A tyrosine on a short strand is the landmark of this site on the target, a VRR-NUC domain-containing protein. Beside the strand lie a loop and a helix rich in acidic and amide side chains. The binder is an antibody Fv, and numbering runs sequentially along each chain. Every complex described here is a computed model, and every outcome a prediction rather than a measurement.

The target sequence is: MREAVVENKLRNATKQRGGIALKFTSPGLAGVPDRLIILPGEKYAFVEVKRPGGKTRPIQKIRHQQLRNLGCKVYILDHPDNITDILNEIQAV

The starting design is: VH: EVQLVQSGAEVKKPGSSVKVSCKASGGDYDNYAYSWVRQAPGQGLEWMGGISTVLGTANYAQKFQGRVTITADESTSTAYMELSSLRSEDTAVYYCARYPLSGPYGVSWGQGTLVTVSS VL: NFMLTQPHSVSESPGKTVTISCTRSSGNIGDDSVYWYQQRPGSAPTTVIYRNSNRPSGVPDRFSGSIDSSSNSASLTISGLKTEDEADYYCQSSDYRLRVWVFGGGTKLTVL

Backbone model:
Amino acid sequence: MREAVVENKLRNATKQRGGIALKFTSPGLAGVPDRLIILPGEKYAFVEVKRPGGKTRPIQKIRHQQLRNLGCKVYILDHPDNITDILNEIQAV
Amino acid sequence: EVQLVQSGAEVKKPGSSVKVSCKASGGDYDNYAYSWVRQAPGQGLEWMGGISTVLGTANYAQKFQGRVTITADESTSTAYMELSSLRSEDTAVYYCARYPLSGPYGVSWGQGTLVTVSS
Amino acid sequence: NFMLTQPHSVSESPGKTVTISCTRSSGNIGDDSVYWYQQRPGSAPTTVIYRNSNRPSGVPDRFSGSIDSSSNSASLTISGLKTEDEADYYCQSSDYRLRVWVFGGGTKLTVL
């Protein structure tokens, strides 16, 4: 299963909850997560999308930790079956 | 595969506290949560509370609010559950469980910790 | 929060098929993932189904899980029953809004 399939399922599930899955980029700062998920009620998190079996690169680990130290939520999404649980956790905060 | 090893059995007096540990080893999960579940003799599984490594906050069953504290130390891959003001009704086997939010993995369970509360 | 209702006990002969139901009292069964745990006497629970229908490594394919929106329920189906399948079975889901887990009351499976 390719990363794009996981990403499309994430985007669709986010939309079904009334949210948006913005593509997130930061020119000049490597390793930021692929998506910023925003759900109703100011519920948001960063999501790194990977194909099944994909590994987090070292620069991504550094960036994810920086975001977590600032109080942000960062998830790794590598299988479409995890989408419901991840979105539920984001929305519950 | 994550393996969970819990601390040993304890005998406690009413009114005291117990702290059970749950050390995770093996496995390579990116996001996960711990849950604490107890089982009194002859009874079903009862959820006490849990903690998400991503949220960094614990949440508790209403029945245990004010008596239970759940923490996790990611540097040692260890979760803790502390139950205070023990009563005889708290005699049970206490399980930790760890569920990943990544990969095609199921919930892993610790071996259980018997806590006996008697005078 | 909601309750999950299971039959107290079920029994069936070796080689046959059994289905254990898990009915959600309010909200939608599809809102939160359903898990199934097997517990043999004197042992810790083990996971037989995760996220509605997936089997962990080492769980035989004769174990299957499903959800049904019309009856607001989940089901664990065990085909080709073996005597080692005799155990207690629990369904579990979550109420994600309250951030709590919810267990069914458990079902004792007897293989006669």
């Amino acid at each position: 299963m390719r990363e794009a399939v996981v990403e499309n399922k994430l985007r669709n599930a986010t939309k079904q909850r009334g949210g948006i899955a913005l593509k997130f980029t930061s020119p000049g700062l490597a390793g930021v997560p692929d998506r910023l998920i925003i759900l109703p009620g100011e519920k948001y998190a960063f999501v790194e999308v990977k194909r099944p079996g994909g590994k987090t690169r070292p620069i991504q680990k550094i960036r994810h930790q920086q975001l977590r130290n600032l109080g942000c939520k960062v998830y790794i999404l590598d299988h479409p079956d995890n989408i419901t649980d991840i979105l539920n956790e984001i929305q519950a905060v | 595969e994550v393996q969970l090893v819990q601390s040993g059995a304890e005998v406690k007096k009413p009114g005291s506290s117990v702290k059970v540990s749950c050390k995770a080893s093996g496995g390579d999960y990116d996001n996960y949560a711990y849950s604490w579940v107890r089982q009194a003799p002859g009874q079903g599984l009862e959820w006490m509370g849990g903690i998400s490594t991503v949220l960094g906050t614990a949440n508790y069953a209403q029945k245990f609010q004010g008596r239970v504290t759940i923490t996790a130390d990611e540097s040692t891959s260890t979760a803790y559950m502390e139950l205070s003001s023990l009563r005889s009704e708290d005699t049970a086997v206490y399980y930790c469980a760890r569920y990943p939010l990544s990969g095609p993995y199921g919930v892993s369970w610790g071996q259980g910790t018997l806590v006996t509360v008697s005078s | 929060n909601f309750m999950l209702t299971q039959p107290h006990s079920v029994s069936e002969s070796p080689g046959k098929t059994v289905t254990i139901s898990c009915t959600r009292s309010s909200g939608n069964i599809g809102d939160d993932s359903v898990y199934w745990y097997q517990q043999r006497p004197g042992s810790a629970p083990t996971t037989v189904i995760y996220r509605n229908s997936n089997r962990p490594s080492g769980v035989p394919d004769r174990f299957s899980g499903s959800i049904d929106s019309s009856s607001n329920s989940a089901s664990l189906t065990i085909s080709g029953l073996k005597t080692e399948d005799e155990a207690d079975y629990y369904c579990q889901s979550s109420d994600y809004r309250l951030r709590v887990w919810v267990f069914g009351g458990g079902t004792k499976l007897t293989v006669l």

The first variant carries heavy-chain L55N, replacing a CDR-H2 leucine that rests against target K73, E89 and V93. For this variant, the predicted strength of binding shrinks. The asparagine only grazes target K73, Y75 and E89, suggesting that a polar amide covers this surface less well than leucine. The starting design remains the working design.

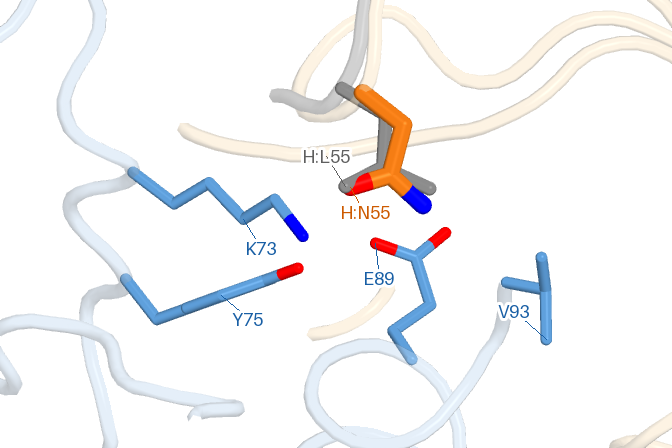
Heavy-chain L55N is shown with target K73, Y75, E89 and V93, the old side chain in gray, the new in orange and the target residues in blue. Throughout, dashed lines are the polar contacts of just the one model drawn; some don't hold up in repeat predictions, and the text doesn't count them.

The next combines heavy-chain D30E+L101I with light-chain R51N+R99L. The original heavy-chain residues touch target I76 and D85 respectively, while light-chain R51 meets target D81 and N82, and light-chain R99 meets target A92. The prediction marks this as probably a far worse binder. No reliable binding geometry emerges, and no single replacement can be blamed.

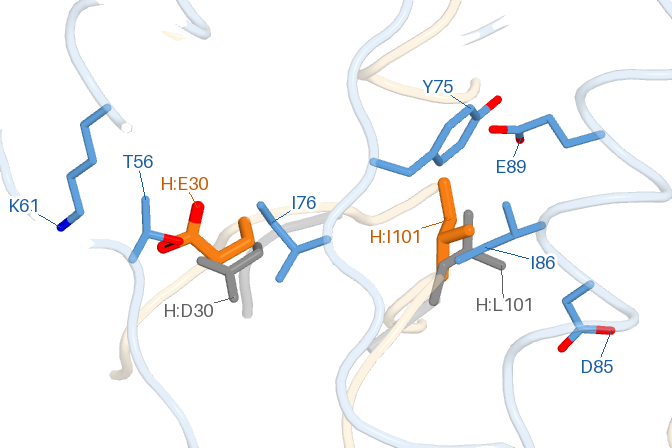
Heavy-chain D30E+L101I is shown with target T56, K61, Y75, I76, D85, I86 and E89.

Heavy-chain S52Y replaces a CDR-H2 serine that hydrogen-bonds to target E89. In short, the predicted result is far worse. The Fv can no longer be placed with confidence, perhaps because an aromatic ring cannot fit where a small hydroxyl meets the carboxylate.

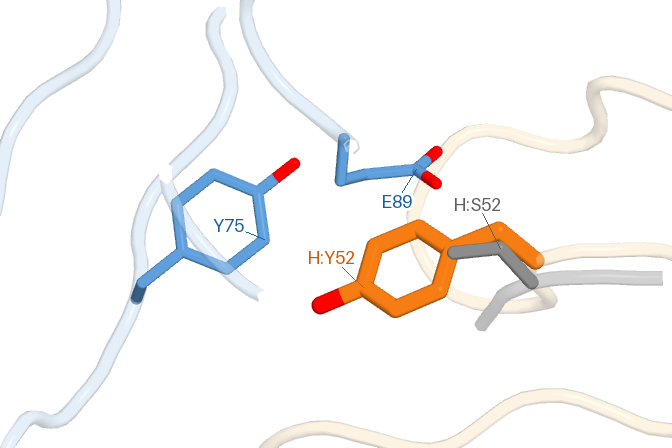
Heavy-chain S52Y is shown with target Y75 and E89.

Heavy-chain L55K+G103L comes with light-chain D31Y+D32E. Besides the leucine lying against target K73, E89 and V93, this changes a glycine whose backbone hydrogen-bonds to target D78 and N82, and aspartates that bond to target N88. The combination seems to diminish predicted affinity greatly. The modelled complex is too uncertain to reveal why.

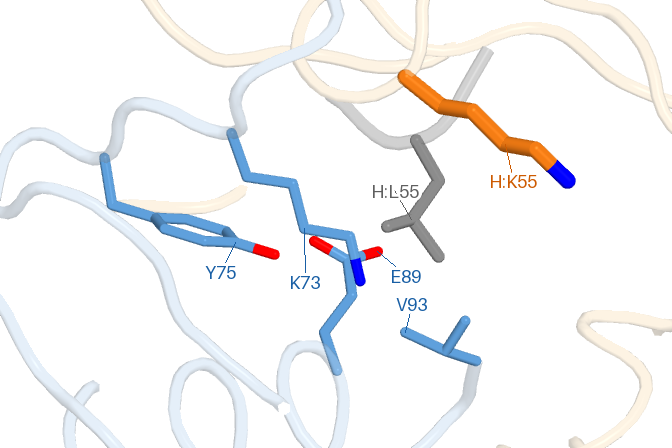
Heavy-chain L55K is shown with target K73, Y75, E89 and V93.

Heavy-chain V54L lengthens a CDR-H2 side chain seated against target K73 and Y75. Here the expected strength of binding falls sharply. The model finds no convincing placement, and since both residues are hydrophobic, the likely requirement is valine's compact shape.

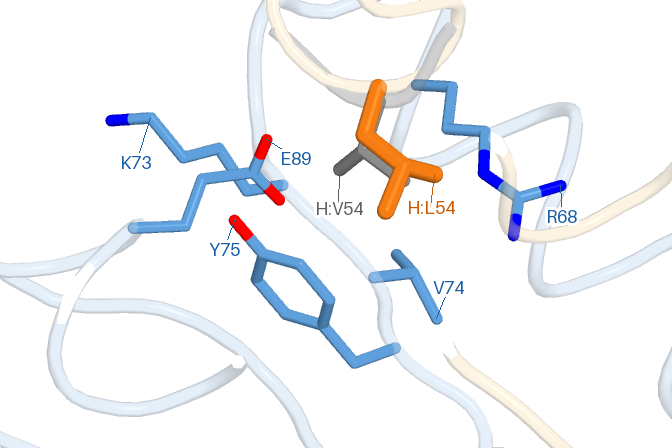
Heavy-chain V54L is shown with target R68, K73, V74, Y75 and E89.

Heavy-chain G103R is joined to light-chain D32S+R51L+Y96N. The glycine bonds to target D78 and N82, and the light-chain residues line the target helix at D81, N82, N88 and Q91. By prediction, this is probably a much poorer binder. Its geometry is unresolved, so crowding at the glycine and lost helix contacts both remain possible causes.

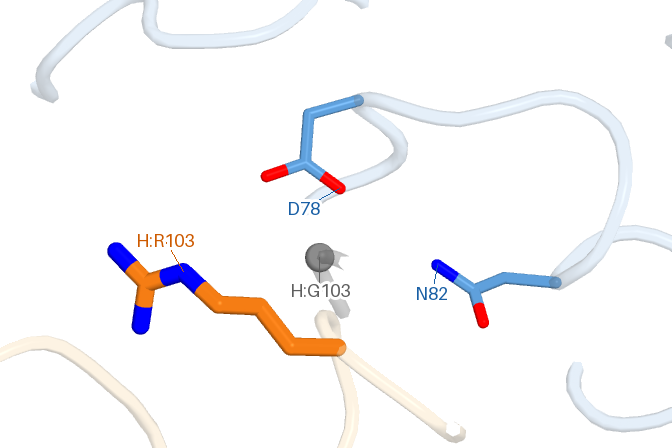
Heavy-chain G103R, laid onto the earlier design's pose, is shown with target D78 and N82.

Heavy-chain A33K replaces a CDR-H1 alanine that has no lasting contact with the target. In a word, the prediction is better. The lysine forms a salt bridge with target E89, apparently supplying the reach and positive charge that alanine lacks. This variant becomes the working design.

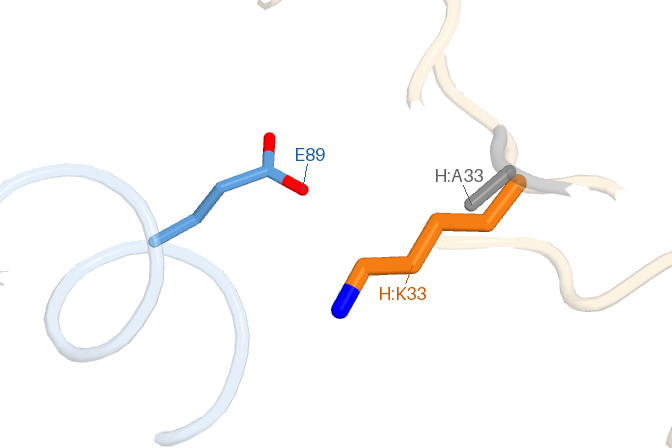
Heavy-chain A33K is shown with target E89.

Heavy-chain N31Q+K33A+P104T is then combined with light-chain W101A. The asparagine lies against target Y75 and I76 and bonds to the latter's backbone, the lysine pairs with target E89, the proline brushes target H79, and the tryptophan makes no consistent contact. The set seems to enhance predicted affinity. The salt bridge disappears, but glutamine keeps the asparagine's contacts and threonine settles against target H79. Heavy-chain Y29 also bonds to the backbone of target G54 and takes over from heavy-chain D30 against target I76. Closer contact along the strand and loop may explain the gain, though no replacement is isolated. All four pass into the working design.

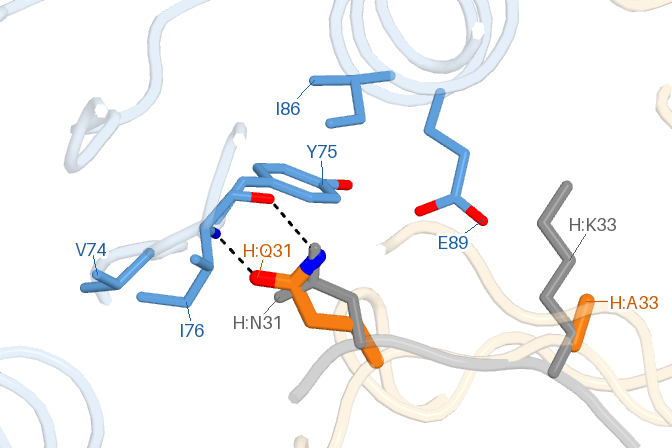
Heavy-chain N31Q+K33A is shown with target V74, Y75, I76, I86 and E89.

Heavy-chain Q31F replaces the glutamine that now touches target Y75 and bonds to the backbone of target I76. For this variant, computed binding strength drops steeply. The ring contacts target R68, V74 and I76 but cannot hydrogen-bond, which probably costs an anchor on the strand. Light-chain R51 also loses a bond to the backbone of target D81.

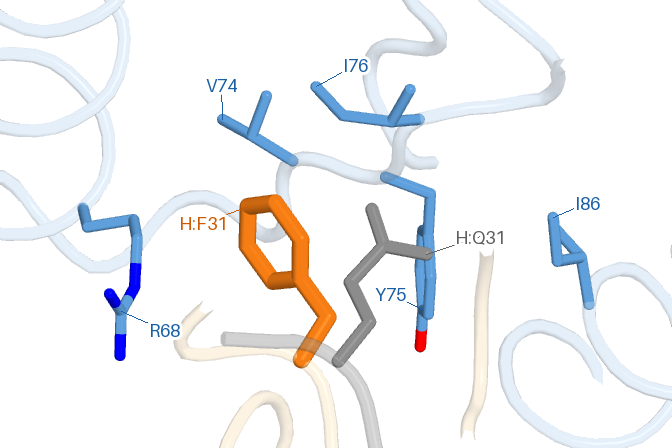
Heavy-chain Q31F is shown with target R68, V74, Y75, I76 and I86.

Heavy-chain S102Y+T104E accompanies light-chain D32E+S33N. The heavy-chain serine skims target I76, D78 and N82, the threonine meets target H79, and the light-chain pair bond to target N88 and D85. The model rates this as probably a far worse binder. Tyrosine gains contacts with target G54, I76 and D78, and the light-chain replacements keep their bonds, but the heavy-chain glutamate leaves target H79. Hydrogen bonds from heavy-chain Y29 and light-chain D31 and R51 are also lost. Added negative charge near an acidic surface may contribute, although the effects cannot be separated.

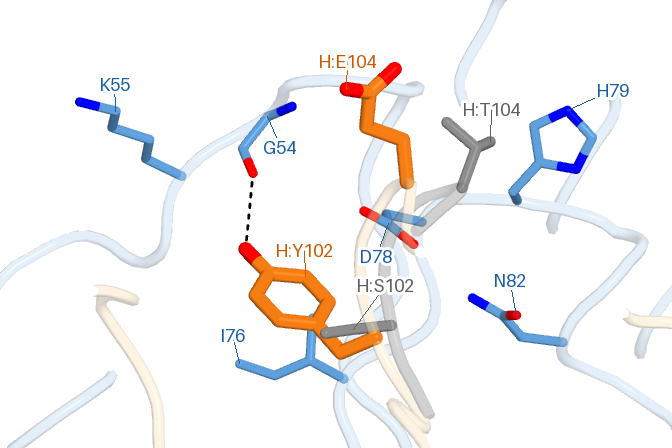
Heavy-chain S102Y+T104E is shown with target G54, K55, I76, D78, H79 and N82.

Heavy-chain Y29Q replaces the CDR-H1 tyrosine that bonds to target G54 and leans on target I76. In a word, the prediction is neutral. Glutamine makes no stable contact, implying that the tyrosine's interactions contribute little. The working design is unchanged.

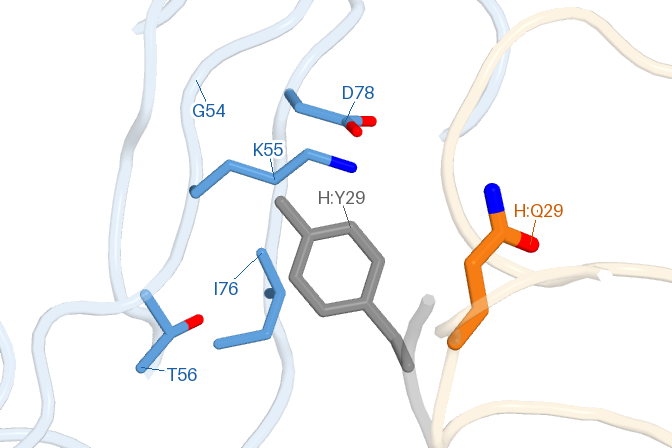
Heavy-chain Y29Q is shown with target G54, K55, T56, I76 and D78.

Heavy-chain Q31K exchanges the amide at target Y75 and I76 for a positive charge. This seems to diminish modelled affinity severely. Lysine gives up the backbone bond and lies against target R68, where repulsion probably compounds the loss also seen with phenylalanine.

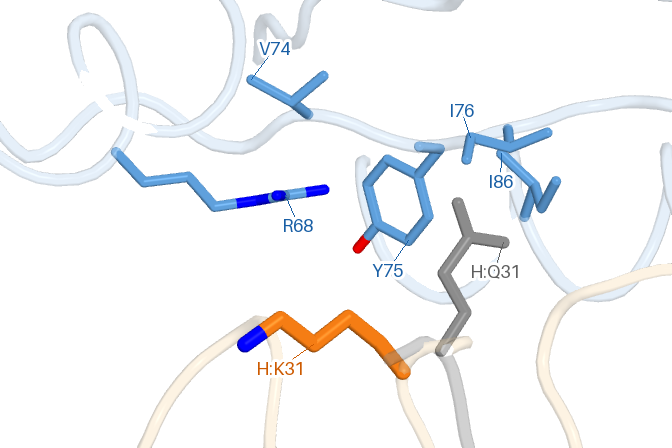
Heavy-chain Q31K is shown with target R68, V74, Y75, I76 and I86.

Heavy-chain Y29A trims the tyrosine contacting target G54 and I76 to a methyl group. The predicted strength of binding persists. Alanine does not engage the target, reinforcing the inference that these contacts are dispensable, and the working design keeps its tyrosine.

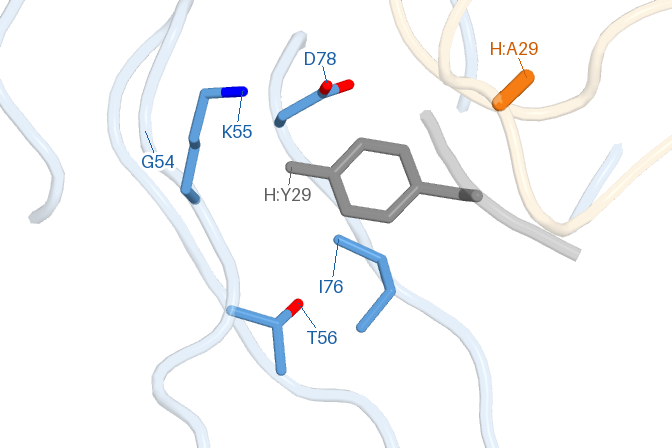
Heavy-chain Y29A is shown with target G54, K55, T56, I76 and D78.

Heavy-chain S52D+L55F is paired with light-chain S33G+R51S. Both original heavy-chain residues contact target E89, while the light-chain serine hydrogen-bonds to target D85 and the arginine forms a salt bridge with it. By prediction, this is probably a much weaker binder. No dependable complex results, plausibly because the variant adds an acid and removes a base opposite an acidic helix.

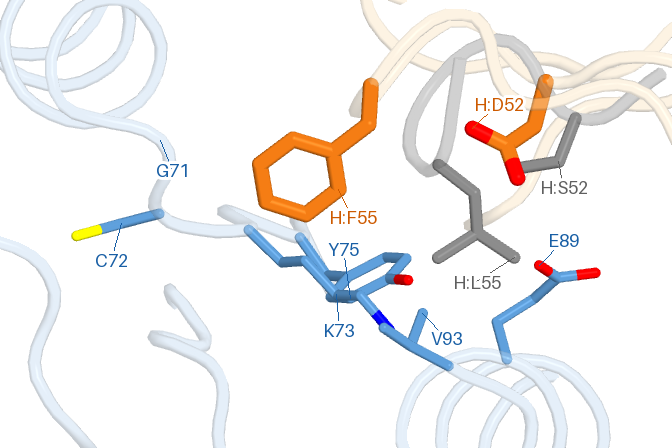
Heavy-chain S52D+L55F is shown with target G71, C72, K73, Y75, E89 and V93.

Light-chain Y96Q replaces a CDR-L3 ring lying across target N88 and Q91. Put briefly, the computed outcome is far worse. Glutamine reaches only target N88, light-chain D31 loses its backbone bond to that residue, and heavy-chain L55 parts from target V93. The broad ring may therefore help seat the Fv along the helix.

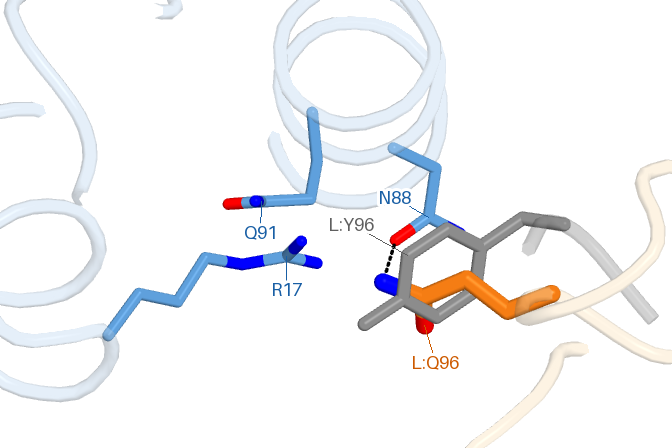
Light-chain Y96Q is shown with target R17, N88 and Q91.

Heavy-chain V54W+S102L+T104S comes with light-chain S33R. The valine touches target K73 and Y75, the CDR-H3 pair lie by target D78 and H79, and the light-chain serine bonds to target D85. These replacements seem to diminish expected affinity greatly. The binding arrangement is uncertain. Excess bulk at heavy-chain position 54 would agree with the leucine result, but is not isolated here.

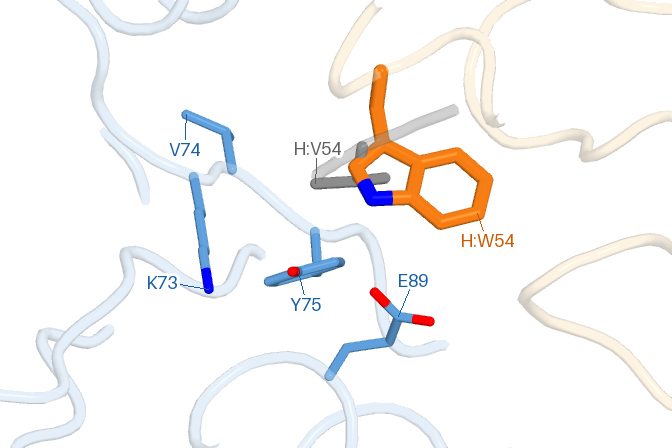
Heavy-chain V54W is shown with target K73, V74, Y75 and E89.

Heavy-chain A33K is made in the current working design, where alanine again lacks any steady contact. The predicted strength of binding grows. Lysine rests against target E89, this time without a defined salt bridge, so added contact and general charge complementarity are the likely benefits. The replacement is kept.

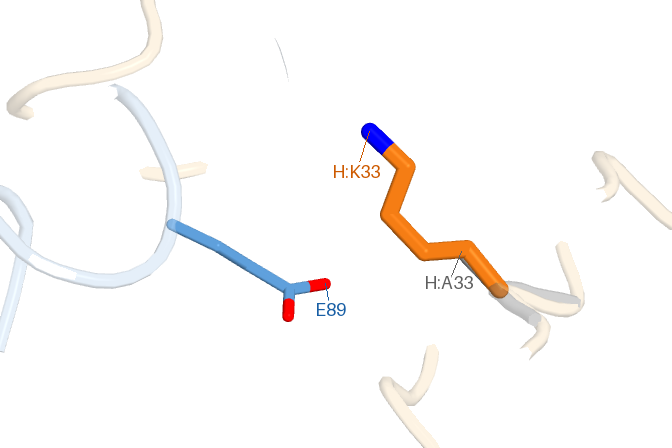
Heavy-chain A33K is shown with target E89.

The best design overall thus carries heavy-chain N31Q+A33K+P104T and light-chain W101A. It has a confidently modelled interface and is predicted to bind far better than the starting design.

Its sequence is: VH: EVQLVQSGAEVKKPGSSVKVSCKASGGDYDQYKYSWVRQAPGQGLEWMGGISTVLGTANYAQKFQGRVTITADESTSTAYMELSSLRSEDTAVYYCARYPLSGTYGVSWGQGTLVTVSS VL: NFMLTQPHSVSESPGKTVTISCTRSSGNIGDDSVYWYQQRPGSAPTTVIYRNSNRPSGVPDRFSGSIDSSSNSASLTISGLKTEDEADYYCQSSDYRLRVAVFGGGTKLTVL

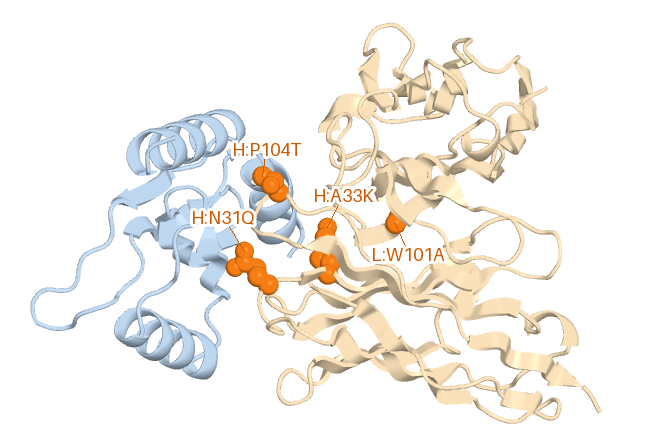
The whole final complex is shown with the target in pale blue, the binder in pale orange and the side chains that differ from the start as orange spheres.

Against this target, the predictions favor a neutral amide at heavy-chain position 31 that bonds to the backbone of target I76, and a lysine at heavy-chain position 33 that reaches target E89. In CDR-H2 they favor small, polar heavy-chain S52 at the same glutamate, compact heavy-chain V54 against target Y75, and hydrophobic heavy-chain L55 over target K73 and E89. Along the helix they favor the ring of light-chain Y96 across target N88 and Q91. The best model also places heavy-chain G103 at target D78 and N82, heavy-chain T104 at target H79, and light-chain S33 and R51 at target D85, although these positions, like light-chain position 101, are varied only in combination. Heavy-chain position 29 tolerates losing its contacts. The predictions disfavor added bulk at heavy-chain positions 52 and 54, phenylalanine or lysine at heavy-chain position 31, and amides in place of heavy-chain L55 or light-chain Y96.